Substitutions in a minibinder designed against an NrdH-like glutaredoxin

The starting design was an 84-residue helical minibinder that sat with its second helix laid against a helix and the neighbouring strands of its target, an NrdH-like glutaredoxin. All structures here were computed, as was each verdict on whether a substitution strengthened, weakened or maintained binding; nothing was measured.

Target sequence: MPIVTVYTTQNCQQCRGTKRALDKAGAEYETIEADAKNAHDLADAIRSRADELGVPATMPYVTVYDIHNTLIADWFGFQPGKITDYALVRDEDAA

Starting binder sequence: NNGKGVNMEGAIEEMVEVIREIRKKNPNLSPRALQFLLLMKLKKMIAKGSPEEKKLYEEVAKIAKGKEGFQKLLKEAKKLDAAQ

Predicted complex (target, then binder):
Amino acid sequence: MPIVTVYTTQNCQQCRGTKRALDKAGAEYETIEADAKNAHDLADAIRSRADELGVPATMPYVTVYDIHNTLIADWFGFQPGKITDYALVRDEDAA
Amino acid sequence: NNGKGVNMEGAIEEMVEVIREIRKKNPNLSPRALQFLLLMKLKKMIAKGSPEEKKLYEEVAKIAKGKEGFQKLLKEAKKLDAAQ
């Protein structure tokens, strides 16, 4: 069972698209506001992760963990292919 | 000590204190976001560390990445906050 977290900001079309795609797929996920006033350390950490990945820090930032809390995948922006690849219950998760 | 500046027990205690600092600055932060911040701080410590520190903090990072390991660190941090 994948554990999905969506880091969001205000006025974020790709965040809405991501949440809509996850809802349509029946995935469970939590959202975390990365632009809250007392969460600027979080925004900095997310930007640092984007730098590590060599991509723009275009929200949302999405993480997928397995049941052992191992990070399986993470990405920025609206990527419906990654949702399909990592955020759905798959045969290997059932096995 | 065998010539190293930090041992596993000390590194675990240090990570518990880092969690306490994060919680103080961000009292409503979800455990997932807290874990993410902790792991990003650990990456910086690994990048700047001596060879011994890199190995030690990499082992601490494995603990902090795990569900049970992170929950134990968080529980200890909450216990210390309560004991004042």

Along the binder's second helix, Ala33 and Phe36 covered a largely nonpolar patch formed by target Ile32, Leu42, Ala45, Ile46 and Tyr61, while binder Leu37 and Met40 rested on the target helix. On one side, binder Arg32, Gln35, Lys65 and Lys67 gathered around Asn69 in a target loop. On another, binder Lys43 paired with target Glu52. Each mutant was built on the current lead, initially this design, and compared with it.

Changing serine 30 to proline, in the loop before the binder's second helix, was predicted to be advantageous. Serine had only grazed target Glu30 and Ile32, whereas proline settled against Ile32. Its nonpolar ring probably suited that side chain better than a hydroxyl did, and it may also have stiffened the loop. This mutant became the current lead.

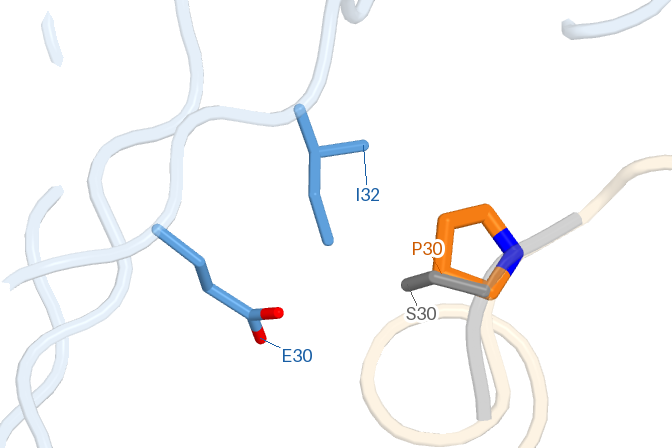
Serine 30 to proline beside target Glu30 and Ile32, with the old side chain in gray, the new one in orange and target residues in blue. In every panel, a dashed line is a polar contact in that particular model; the text counts only contacts that most of the models share.

Lysine 25 to asparagine, in the first helix, was predicted to be tolerated, with little change either way. A salt bridge to target Asp41 gave way to faint contact with Asn38 and Asp41, which suggested that the charge pair had been adding little. The current lead kept its lysine.

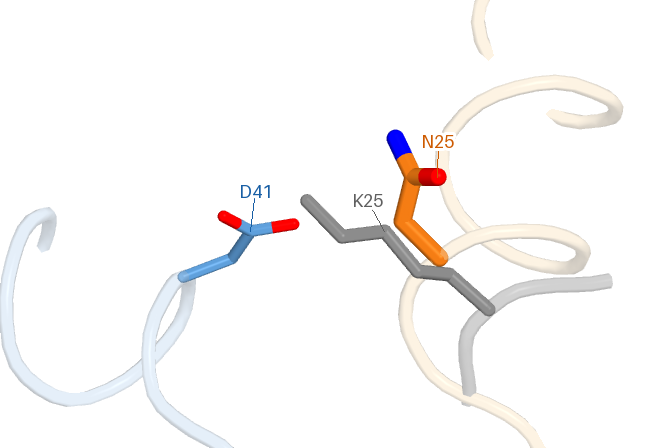
Lysine 25 to asparagine, shown with target Asp41.

In the second helix, phenylalanine 36 to methionine was predicted to be severely damaging. The ring had nestled among target Leu42, Ala45, Ile46, Arg49 and Tyr61. The mutant could not be placed reliably on the target, so its contacts were unknown, but a thin, flexible chain presumably could not fill the space of a broad aromatic ring. Phe36 was retained.

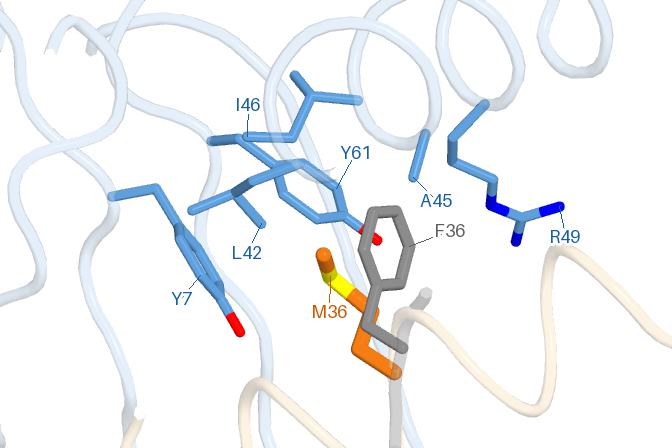
Phenylalanine 36 to methionine among target Tyr7, Leu42, Ala45, Ile46, Arg49 and Tyr61.

The substitution of arginine 32 to phenylalanine, near the start of the same helix, was predicted to be highly damaging. Arginine had lain against Thr5 and Tyr65 on the target's strands and hydrogen bonded to Asn69. No dependable bound arrangement emerged for the mutant, which was dropped. A rigid ring could not supply that hydrogen bond and may have fitted the site poorly.

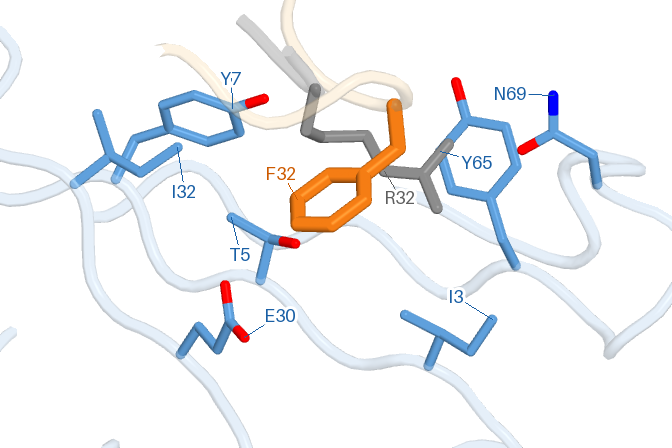
Arginine 32 to phenylalanine, with nearby target residues including Thr5, Tyr65 and Asn69.

Arginine 32 to glycine was also predicted to be severely damaging. Again the binder's position on the target was uncertain. Glycine had no side chain to reach target Thr5, Tyr65 or Asn69, and it may have loosened the helix too. The current lead was unchanged.

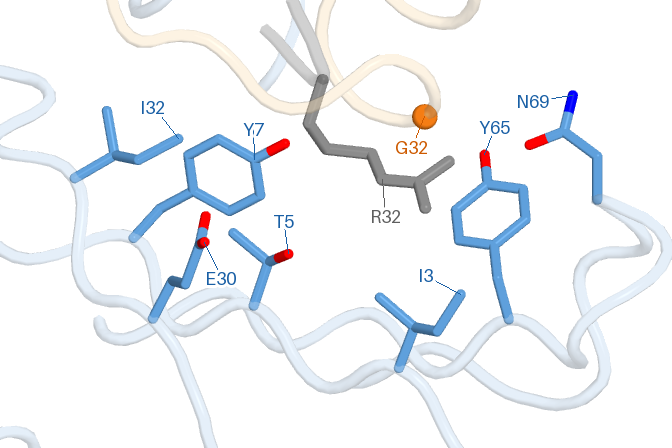
Arginine 32 to glycine, facing target Thr5, Tyr7, Tyr65 and Asn69.

In the fourth helix, lysine 67 to arginine was predicted to be tolerated and essentially neutral. Both side chains leaned on target Asn69, so one long, positively charged residue appeared to serve as well as the other. The substitution was not carried forward.

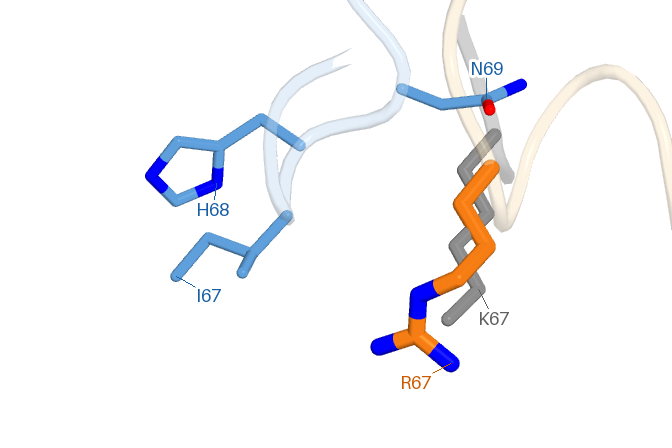
Lysine 67 to arginine next to target Ile67, His68 and Asn69.

The prediction for methionine 40 to leucine, in the second helix, was strongly damaging. Methionine had stretched across target Ala45, Ser48 and Arg49, but leucine held only Ala45. Elsewhere, binder Arg32 lost its hydrogen bond to target Asn69, and binder Lys43 no longer pressed against target Glu52. Since methionine and leucine are both nonpolar, reach and shape were the likely cause. Met40 stayed.

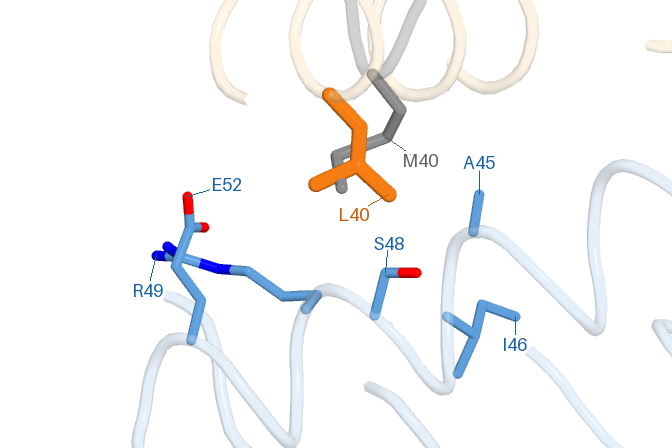
Methionine 40 to leucine along target Ala45, Ile46, Ser48, Arg49 and Glu52.

Changing arginine 32 to alanine was predicted to be very damaging, and the mutant was set aside. In place of close contact with target Thr5 and Tyr65 and a hydrogen bond to Asn69, alanine merely brushed Thr5, Tyr7 and Glu30. Alanine favours helices, so the missing side-chain interactions were a likelier explanation than a disturbed backbone.

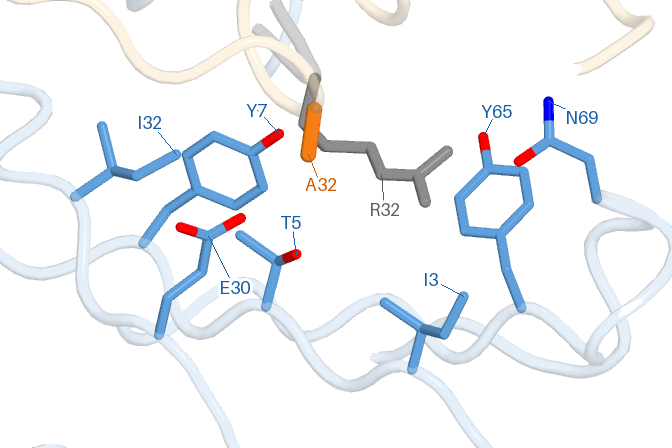
Arginine 32 to alanine near target Thr5, Tyr7, Glu30, Tyr65 and Asn69.

Methionine 15 to glycine, in the first helix, was predicted to be advantageous. Neither residue made lasting contact with the target. Elsewhere, binder Asn26 gained a hydrogen bond to target Asp41, while the backbone of binder Lys65 lost one to target Asn69. The binder may have shifted a little, but the contacts did not clearly explain the gain. The mutant, carrying Pro30 and Gly15, became the current lead.

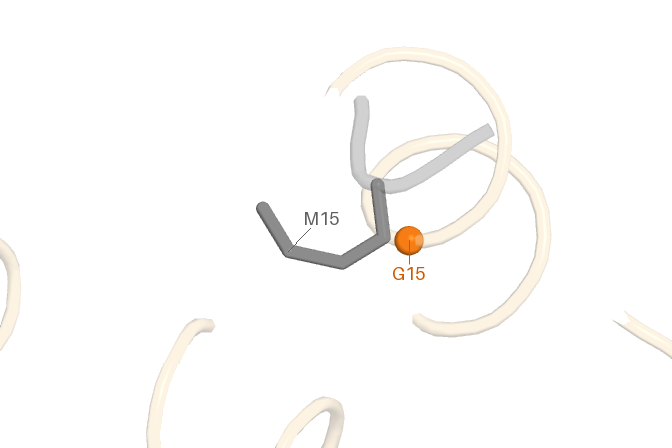
Methionine 15 to glycine, with no target residue near enough to be drawn.

Arginine 32 to alanine, repeated on this new lead, was again predicted to be severely damaging. Arginine's hold on target Thr5, Tyr65 and Asn69 was replaced by glancing contact with Thr5, Tyr7, Glu30 and Ile32. Target Asn69 regained its hydrogen bond with the backbone of binder Lys65 but lost the one with binder Gln35. The restored bond apparently could not compensate, and Arg32 was kept.

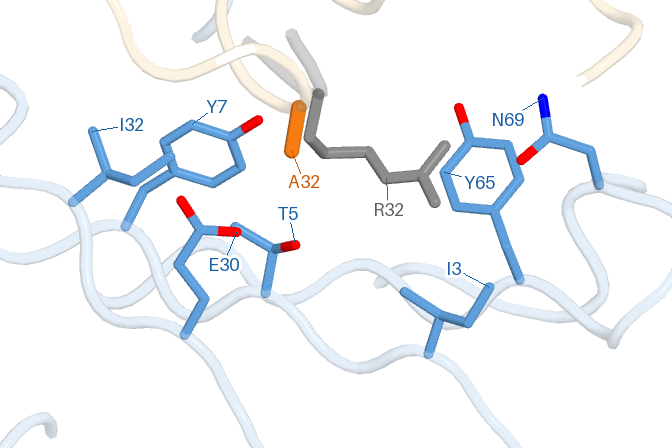
Arginine 32 to alanine in the Gly15 binder, with target Thr5, Tyr7, Glu30, Ile32, Tyr65 and Asn69.

For arginine 32 to glutamate, the predicted effect was heavily damaging. Arginine's contacts disappeared, and the new carboxylate lay near target Glu30. Repulsion between the negative charges probably added to the cost of losing the arginine. The mutant was not kept.

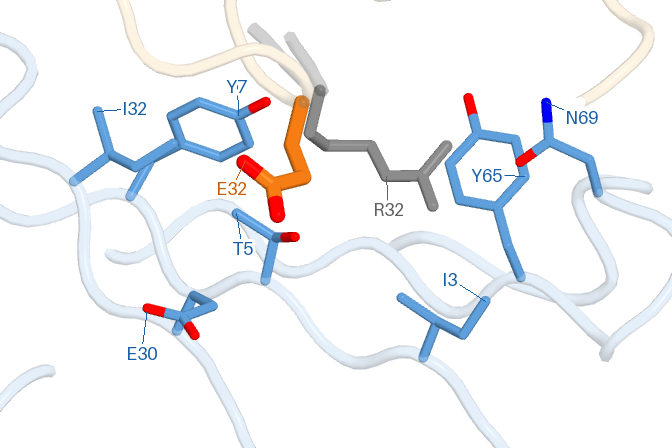
Arginine 32 to glutamate, with target residues including Thr5, Glu30, Tyr65 and Asn69.

Leucine 29 to phenylalanine, in the loop between the first two helices, was predicted to be tolerated, leaving binding about level. Leucine had only skimmed target Leu42, whereas the ring rested on both Ala39 and Leu42. The backbone hydrogen bond from binder Lys65 to target Asn69 also returned. These added contacts brought no evident benefit, and the current lead stood.

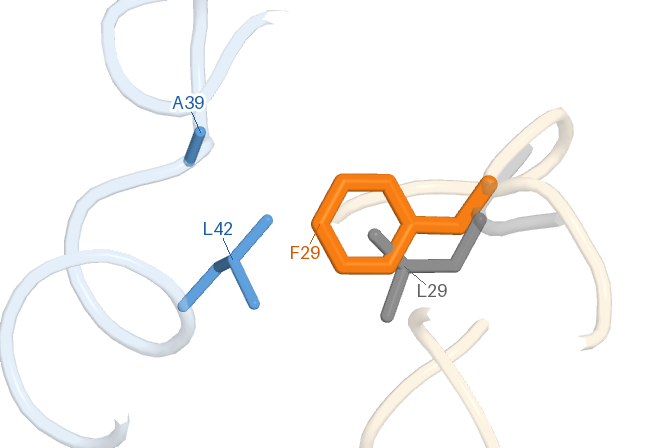
Leucine 29 to phenylalanine beside target Ala39 and Leu42.

Leucine 29 to alanine was likewise predicted to be tolerated, with no clear difference, and was not adopted. Alanine lightly touched target Asn38 and Ala39, and binder Lys25 lost its salt bridge to target Asp41. With large and small side chains faring alike, this loop position seemed to bear little of the load.

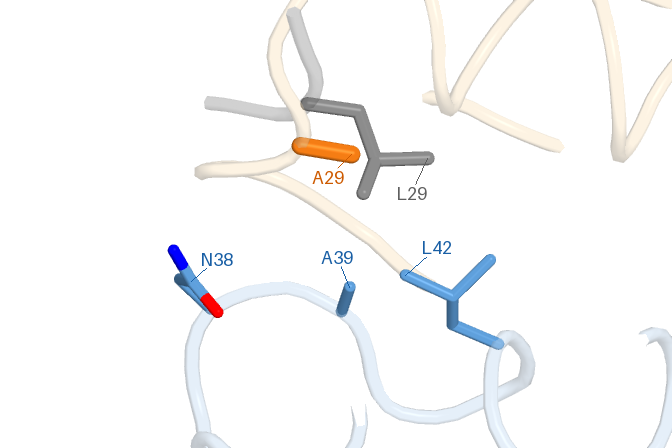
Leucine 29 to alanine beside target Asn38, Ala39 and Leu42.

Back in the second helix, alanine 33 to arginine was predicted to be severely damaging. The methyl group had fitted against target Ile32 and Leu42, and the mutant yielded no trustworthy placement. There was probably no room for a long, charged side chain where the helix came so close to a nonpolar surface. Ala33 remained.

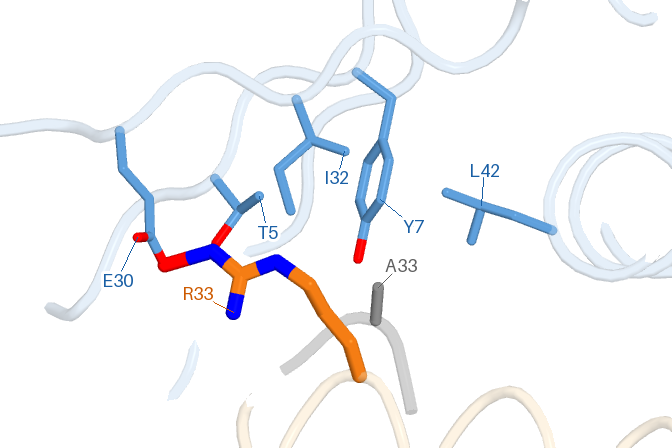
Alanine 33 to arginine opposite target Thr5, Tyr7, Glu30, Ile32 and Leu42.

One helical turn along, leucine 37 to phenylalanine was predicted to be strongly damaging. Both residues lay against target Asp41, so the contacts alone did not account for the result. The ring may have been too bulky for the gap between the binder and target helices. The current lead was left as it was.

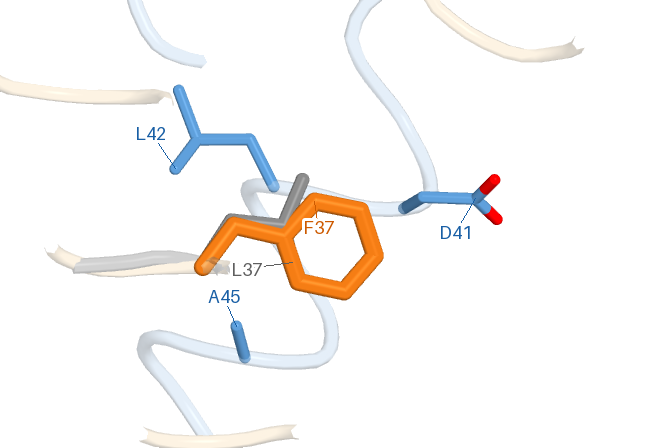
Leucine 37 to phenylalanine with target Asp41, Leu42 and Ala45.

Glutamine 35 to leucine, also in the second helix, was predicted to be damaging. The amide had hydrogen bonded to target Asn69, while leucine made only marginal contact with Tyr65 and Asn69. Binder Arg32 also came away from target Thr5, and the salt bridge from binder Lys25 to target Asp41 was lost. A polar partner seemed to suit Asn69 better, and Gln35 was retained.

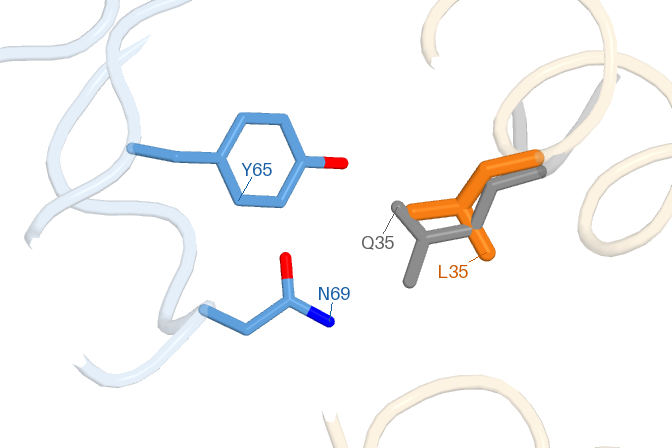
Glutamine 35 to leucine near target Tyr65 and Asn69.

Further down that helix, changing lysine 43 to isoleucine was predicted to be highly damaging. Lysine had lain against target Glu52 and formed a salt bridge with it, despite the positive charge of target Arg49 nearby. Isoleucine scarcely reached Glu52, and binder Lys25 lost its pairing with target Asp41. The attraction to Glu52 probably outweighed any repulsion from Arg49. Lys43 stayed.

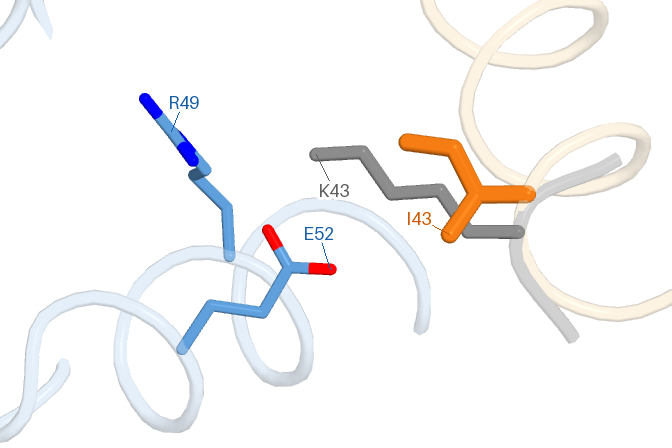
Lysine 43 to isoleucine, shown with target Arg49 and Glu52.

Arginine 32 to valine was predicted to be damaging and was not taken forward. Valine gave up arginine's interactions for slight contact with target Thr5, Tyr7, Glu30 and Ile32, while the backbone of binder Lys65 recovered its hydrogen bond to target Asn69. Valine was presumably too short to span the site. The penalty was smaller than for the other replacements of Arg32, for reasons the contacts did not reveal.

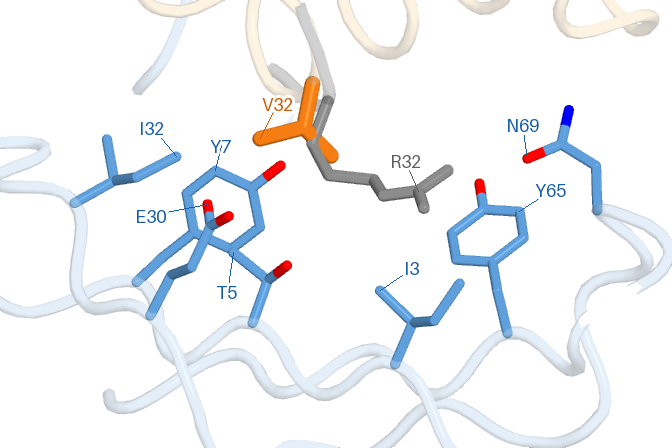
Arginine 32 to valine among target Thr5, Tyr7, Glu30, Ile32, Tyr65 and Asn69.

The substitution of leucine 37 to valine was predicted to be advantageous. In the current lead, leucine had rested on target Asp41 alone, whereas valine met both Asp41 and Leu42. Binder Asn26 gained hydrogen bonds to the backbone of target His40 and Asp41, and binder Leu29 closed onto target Leu42, although binder Lys25 lost its salt bridge. Taken with the phenylalanine result, this suggested that a smaller side chain let the neighbouring binder loop draw nearer the target. The mutant became the current lead.

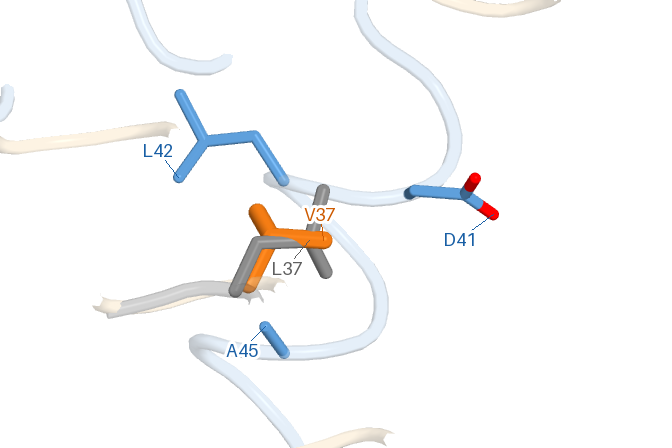
Leucine 37 to valine with target Asp41, Leu42 and Ala45.

The best design overall combined serine 30 to proline, methionine 15 to glycine and leucine 37 to valine. It was predicted to bind far better than the starting design, and its interface was modelled with confidence.

Final binder sequence: NNGKGVNMEGAIEEGVEVIREIRKKNPNLPPRALQFVLLMKLKKMIAKGSPEEKKLYEEVAKIAKGKEGFQKLLKEAKKLDAAQ

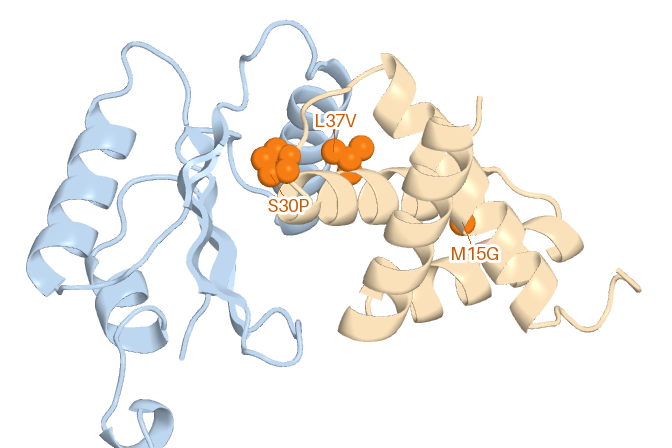
The whole final complex, with the target in pale blue, the binder in pale orange and the side chains that differ from the start as orange spheres.

Against this target, the predictions favoured an interface carried by the binder's second helix, with nonpolar side chains of closely matched size at its centre. These were a small Ala33 against target Ile32 and Leu42, an aromatic Phe36 between the target helix and Tyr61, a compact Val37 over target Asp41 and Leu42, and a long, flexible Met40 reaching target Ser48 and Arg49. Around that centre they favoured polar partners: Arg32 lying across target Thr5 and Tyr65 to bond with Asn69, Gln35 bonding to the same asparagine, and Lys43 pairing with target Glu52. Proline was preferred at binder position 30, as was glycine at position 15 for less clear reasons, while positions 25, 29 and 67 accepted the alternatives tried. The changes they disfavoured were replacing Arg32, adding bulk at positions 33 or 37, giving up the ring at 36 or the reach at 40, and putting nonpolar residues at 35 or 43.